A tryptophan on a loop was the landmark of this site on the target, a TIGR04076 family protein from Oscillospiraceae. The starting design, a helical minibinder of 79 residues, lay against that ring and across hydrophobic patches on the target's helices. All structures and outcomes here reflect how a computational model saw the interface, and none was measured in a laboratory.

Target sequence: MGSIPTRSTKEREEVFFSEISSSFSTLILLQGGRPPMKKVRITVMKMARYEDLIASYENPIEHACDMQLGQVFVANGWEKPDGLCTSAWESMSPFVMALAHGGTDFYDGWMKNPASAMISCNDGFRPVSFLLEALDEDAD

Starting binder sequence: NRRLEEILLLAERYIRIVETLARIDKDEEVAESVLQSFFERFMKKALEKGLSDEDLQELADVFEDAEEKLEELYERKRQ

In silico complex, binder last:
Amino acid sequence: MGSIPTRSTKEREEVFFSEISSSFSTLILLQGGRPPMKKVRITVMKMARYEDLIASYENPIEHACDMQLGQVFVANGWEKPDGLCTSAWESMSPFVMALAHGGTDFYDGWMKNPASAMISCNDGFRPVSFLLEALDEDAD
Amino acid sequence: NRRLEEILLLAERYIRIVETLARIDKDEEVAESVLQSFFERFMKKALEKGLSDEDLQELADVFEDAEEKLEELYERKRQ
Repeated sequence: MGSIPTRSTKEREEVFFSEISSSFSTLILLQGGRPPMKKVRITVMKMARYEDLIASYENPIEHACDMQLGQVFVANGWEKPDGLCTSAWESMSPFVMALAHGGTDFYDGWMKNPASAMISCNDGFRPVSFLLEALDEDAD
Repeated sequence: NRRLEEILLLAERYIRIVETLARIDKDEEVAESVLQSFFERFMKKALEKGLSDEDLQELADVFEDAEEKLEELYERKRQ
């Protein structure tokens, strides 16, 4: 069986979206597609440890966290970067998505750099603080 | 339809991210842009999996409902 000529991916998408009833379909057709998302850099900035809480409330553990100070991840799209802690991603992903789409100035002047956010993981004994920064580079 | 159900469950997870954006960002346009990005990706995924036009319309309706809820959330913030 030989190759069957097909419309380009963009042409197939445009034909489909013109045929389906949706306000989003109309917007995509009028815009000719979405502007590209930006990459977001995620940097481990601080690894805290609350010894008093650990001594008072936590059972002994052998291993707590695989993050390392200064470690860098890059969100390339809306998927969690490999190696990033899932609980940290759950805390930060709304900010990552907003930054990737050009969102800035969260909470009305929170960050000195408006294209950034400071988000911790959800570990109450050993919170890890992550700096999120929008990059000028487009996501793939 | 098992293929549709799997896609709907994943879409619901991502729509909740957009609802969270209404709490952290004053700019409704950013939240709408994120929601539209999810819509495009999920519709493309559904097309690739061969879902029927009826199933594709059902997925699109879920995103329309999410957009309406997002508008309501931002209306409350303006008060």

The binder's first helix and the following loop covered target P94, F95, A98, F106 and Y107. Its second helix met the tryptophan, W78, along with target M97 and H101, and joined the third helix around target F16 and F24. Each mutant was built on and compared with the template, meaning the best design up to that point.

The first mutant, I24->L with M43->V, was expected to hurt. Binder I24 had rested against target P94, F95 and Y107, and M43 against target F16. The mutant could not be placed on the target with confidence, so its contacts offered no explanation.

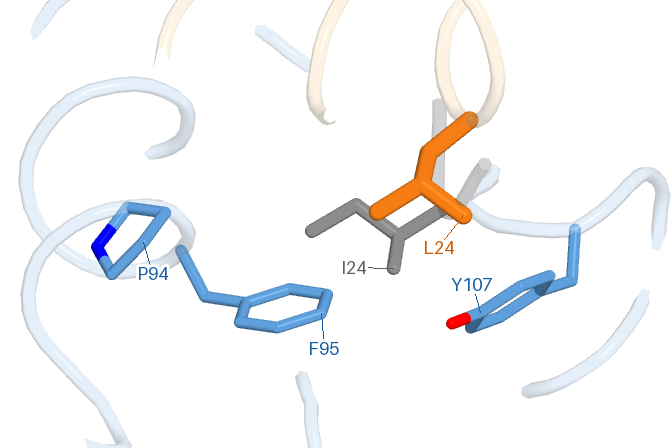
I24->L beside target P94, F95 and Y107, with the old side chain gray, the new one orange and target residues blue. Each close-up shows one of several predicted models, with close polar atoms joined by dashes; some don't hold up in repeat predictions, and the text doesn't count them.

Pairing I24->N with E40->D was predicted to be damaging. Again, no reliable binding arrangement emerged. A polar amide plausibly suited the rings around binder position 24 poorly, while aspartate retained the negative charge that E40 had held near target E13. Neither substitution was tested alone.

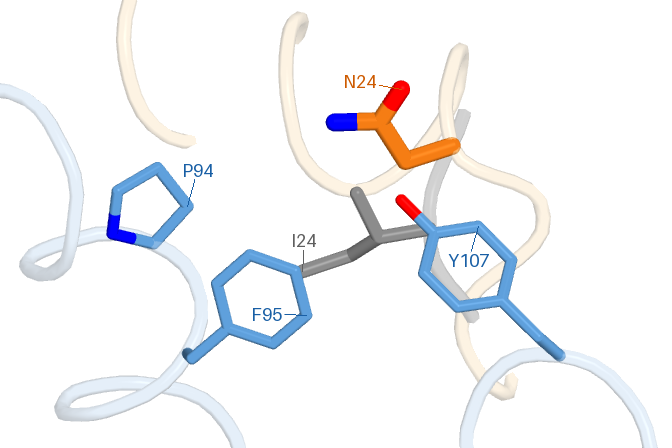
I24->N, laid onto the earlier design's pose, with target P94, F95 and Y107.

Q36->E and R41->H, both in the second helix, were together expected to enhance affinity. Binder Q36 had touched target F24 and L27, whereas glutamate kept L27 and formed a salt bridge with target R34. Histidine stayed against target W78 and replaced the arginine's salt bridge to target E79 with a hydrogen bond. Binder I17, V34 and S37 also gained contact with W78. Either the new charge pair or the fuller coverage of the tryptophan may have mattered, and both substitutions entered the template.

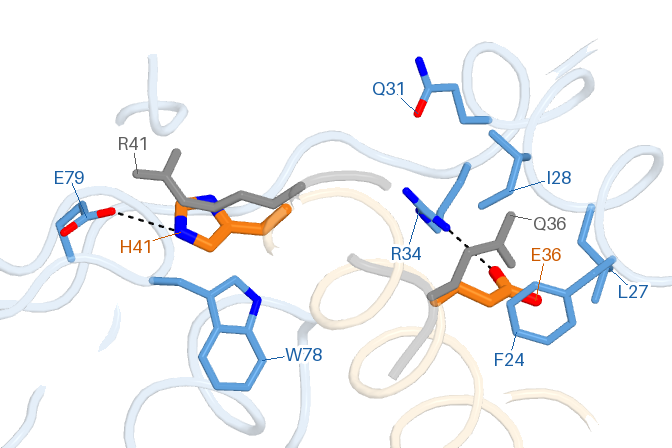
Q36->E and R41->H among target F24, L27, R34, W78 and E79.

The combination of S37->D and L47->K was expected to reduce affinity. Aspartate kept the serine's hydrogen bond to target W78, lost the one to target H101 and added a salt bridge with target R34. Lysine gave up the leucine's packing against target R12 and E13. The binder also shifted, and its M43 left target F16, so the losses may have outweighed the new charge pair.

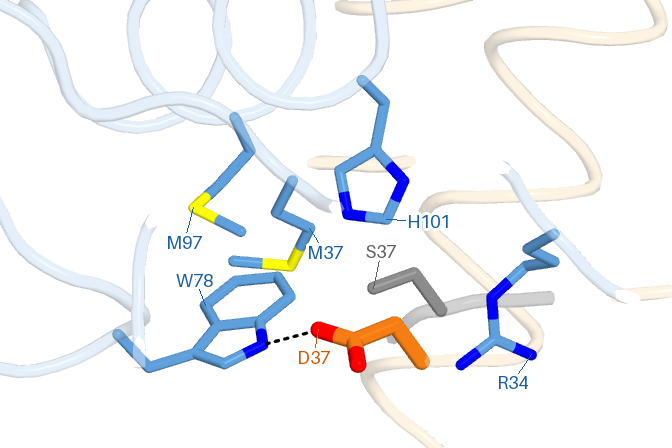
S37->D with target R34, M37, W78, M97 and H101.

A mutant carrying V34->T and L56->W was expected to hurt. In the second helix, threonine hydrogen-bonded to target H101 but lost the valine's contact with target M97, a greasy neighbor ill suited to a hydroxyl. In the third, tryptophan lay against target F16 as leucine had, its added bulk finding no new partner. Either change could have been responsible.

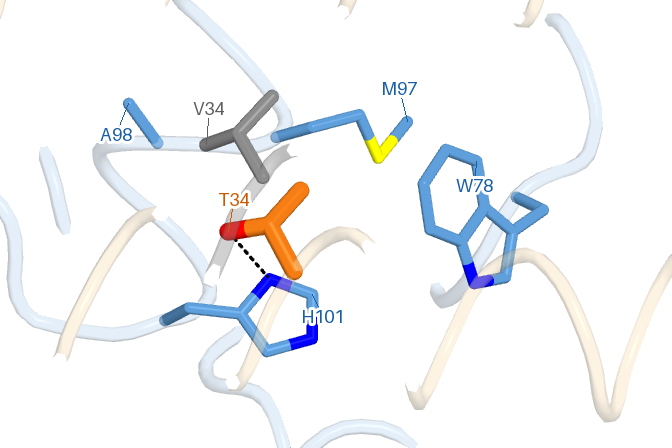
V34->T near target W78, M97, A98 and H101.

S33->L was predicted to be tolerated, with no clear gain, and was not kept. Serine had touched target H101, and the longer leucine reached target R34 too. Elsewhere, new packing on target P94, F24 and I28 was perhaps offset by losses at target W78 and E79.

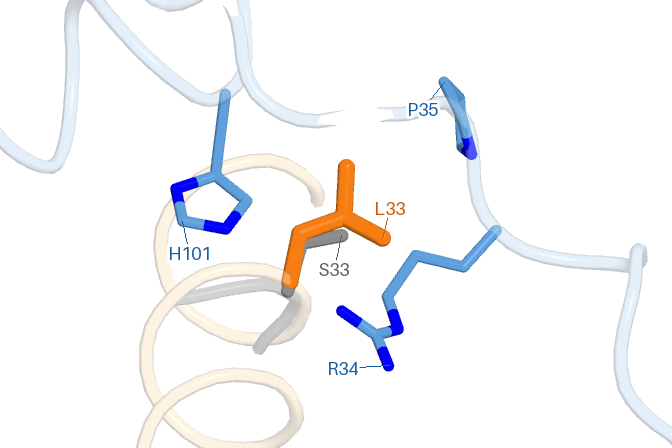
S33->L beside target R34, P35 and H101.

L21->I, in the first helix, was predicted to be advantageous. Leucine had only grazed target P94 and A98, while isoleucine settled against both. Binder I17 and I24 regained P94 and binder L35 regained target F24, although some contacts with target W78 lapsed. Since the two side chains are the same size, branching nearer the backbone probably fitted this surface better. The template took on I21.

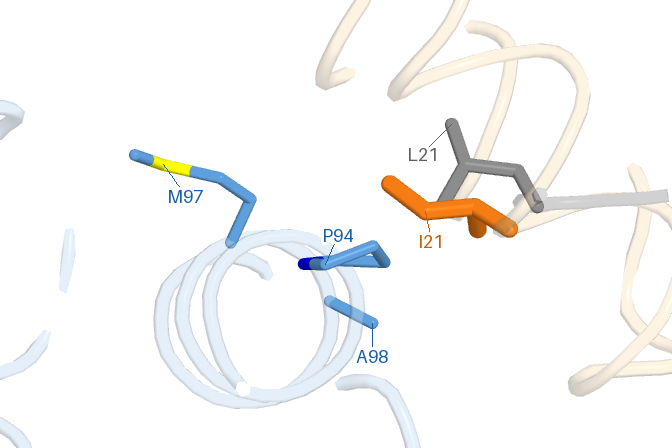
L21->I facing target P94, M97 and A98.

Together, D25->H and S33->P were expected to reduce affinity sharply. In the binder's loop, histidine preserved the contact with target F106 and added a hydrogen bond to the backbone of target T104. Proline lost the serine's hydrogen bond to target H101 and scarcely reached the target. Lacking a backbone amide hydrogen, it may also have strained the second helix, though its effect was not isolated.

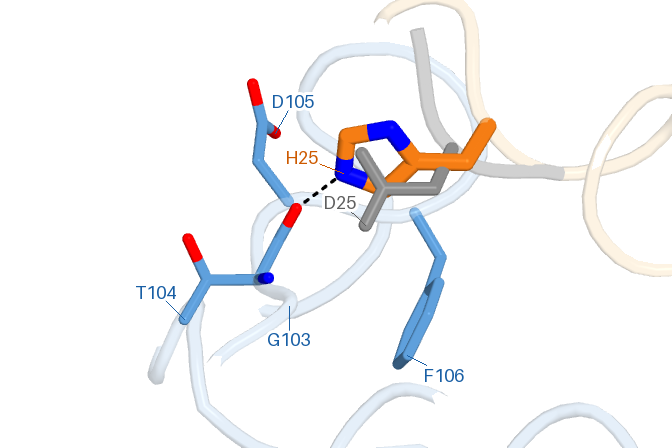
D25->H alongside target G103, T104, D105 and F106.

The double substitution I21->Y and I24->Y was predicted to be severely damaging. Binder position 21 moved from target P94 and A98 to G103 and T104. Position 24 still touched target Y107 and reached D108, but lost target P94, F95 and F106 and its backbone hydrogen bond with Y107. The tyrosines were probably too large for the places the isoleucines had filled.

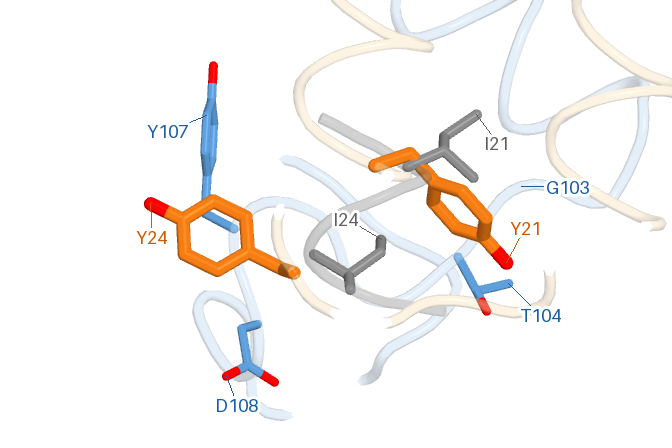
I21->Y and I24->Y with target G103, T104, Y107 and D108, the old binder laid onto the new pose.

F39->N with F63->R was expected to hurt badly. Binder F39 had nestled among target F17, S22, F24 and I28, and binder F63 had also leaned on F24. Neither polar replacement held a lasting contact, and the binder shifted, loosening even at target P94 and A98. This suggested that the hydrophobic cluster helped position the whole binder.

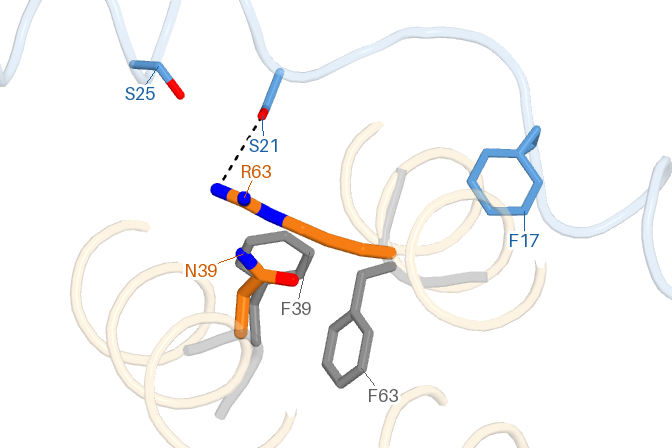
F39->N and F63->R with target F17, S21 and S25, the old binder laid onto the new pose.

On its own, L56->K was expected to reduce affinity. Leucine had covered target F16, but lysine found no stable partner. The binder moved, parting its I24 from target P94, L35 from target F24 and F38 from target M97. A flexible, charged side chain was apparently a poor substitute beside an aromatic ring.

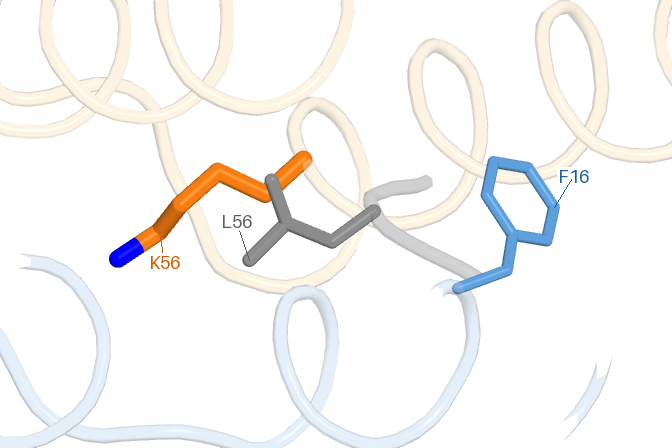
L56->K next to target F16.

F63->Y, which added a hydroxyl in the third helix, was predicted to be highly damaging. Tyrosine kept target F24 and also reached target L27, while binder L35 and E36 lost F24 and binder I24 lost target P94. The hydroxyl may have been costly to bury, but the contacts did not explain so large an effect.

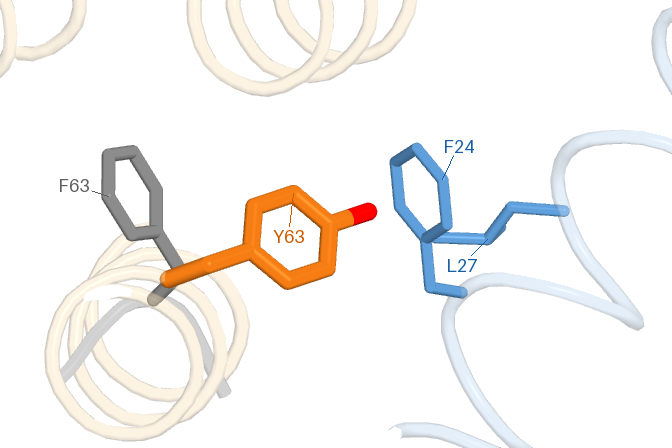
F63->Y against target F24 and L27.

S37->D, this time with L47->R, was expected to help. Serine now only brushed the target, whereas aspartate made a salt bridge with target R34 and a hydrogen bond with target H101. Arginine surrendered the leucine's contacts with target E13 and F16, and binder Y14 returned to target W78. Both substitutions were carried forward. The R34 bridge had also formed in the unfavorable mutant with L47->K, so the difference may have lain in the residue at 47 or in the template, which now held I21.

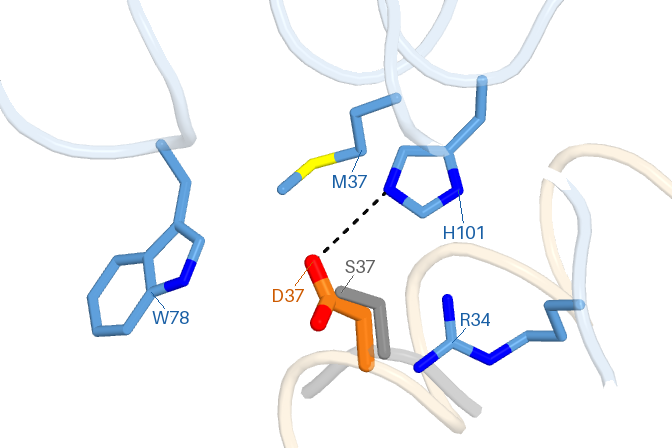
S37->D among target R34, M37, W78 and H101.

H41->M was predicted to be neutral, leaving the template unchanged. Methionine lay on target W78 as histidine had, although binder Y14 lost that ring. Either side chain seemed able to supply the packing.

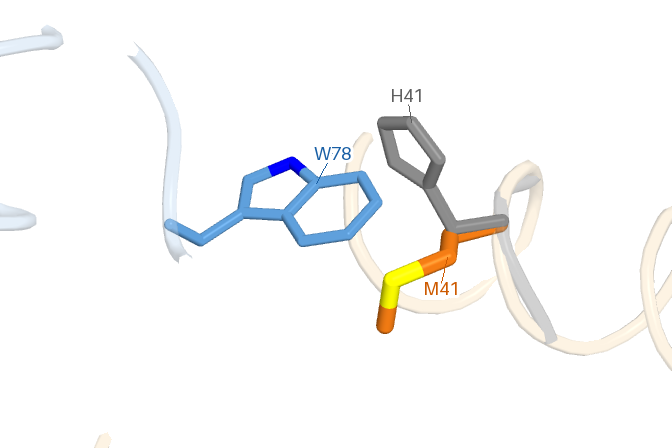
H41->M at target W78, the old binder laid onto the new pose.

The loop substitution D25->T was expected to enhance affinity, and it joined the template. Both residues touched target F106, and binder F39 lost target I28, so the contacts did not account for the gain. Removing a charge beside an aromatic ring, near a target loop bearing D105 and D108, was one possible reason.

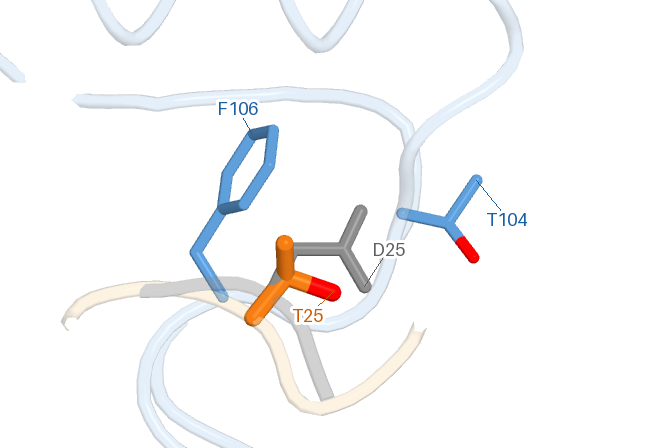
D25->T with target T104 and F106, the old binder laid onto the new pose.

E40->I was expected to make little difference and was not adopted. The glutamate's salt bridge with target R34 gave way to packing against target F17, I28 and R34, while binder K44 paired with target E13. The exchange appeared roughly even.

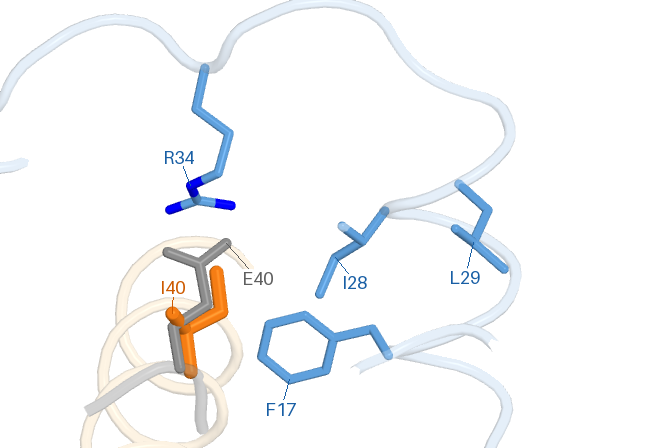
E40->I near target F17, I28, L29 and R34.

The best design overall carried L21->I, D25->T, Q36->E, S37->D, R41->H and L47->R. It was predicted to be far better than the starting binder, and its interface was modelled with confidence.

Final binder sequence: NRRLEEILLLAERYIRIVETIARITKDEEVAESVLEDFFEHFMKKAREKGLSDEDLQELADVFEDAEEKLEELYERKRQ

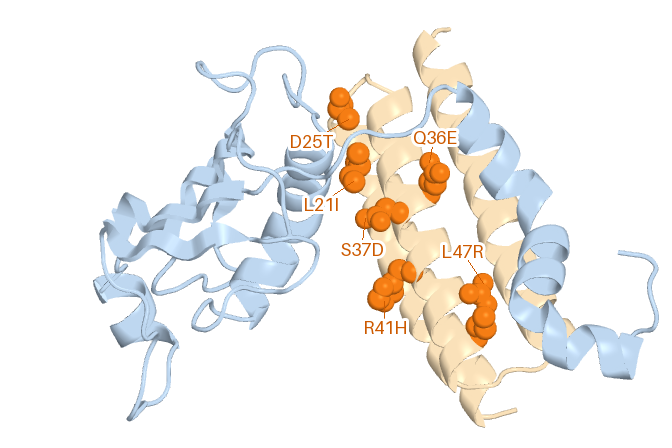
The final complex, with the target pale blue, the binder pale orange and side chains that differ from the start as orange spheres.

The predictions favored compact, branched hydrophobic residues on the binder's first helix: I21 against target P94 and A98, and I24 against target F95, F106 and Y107. Threonine was preferred to aspartate at binder position 25. Binder V34 and F38 covered target M97, S33 hydrogen-bonded to target H101, and either histidine or methionine at 41 served target W78. Acidic binder residues at 37 and 40 paired with target R34, though D37 was favored in only one combination and E40 was replaceable.

Around target F24, the favored design kept hydrophobic L35 and F39 on the binder. Binder L56 and F63 were also worth preserving, even though neither made steady target contact in the final model. The predictions argued against lysine at 56, tyrosine at 63 and, on the less certain evidence of paired substitutions, bulky rings at 21 and 24, polar residues at 24, 34 and 39, and proline in the second helix.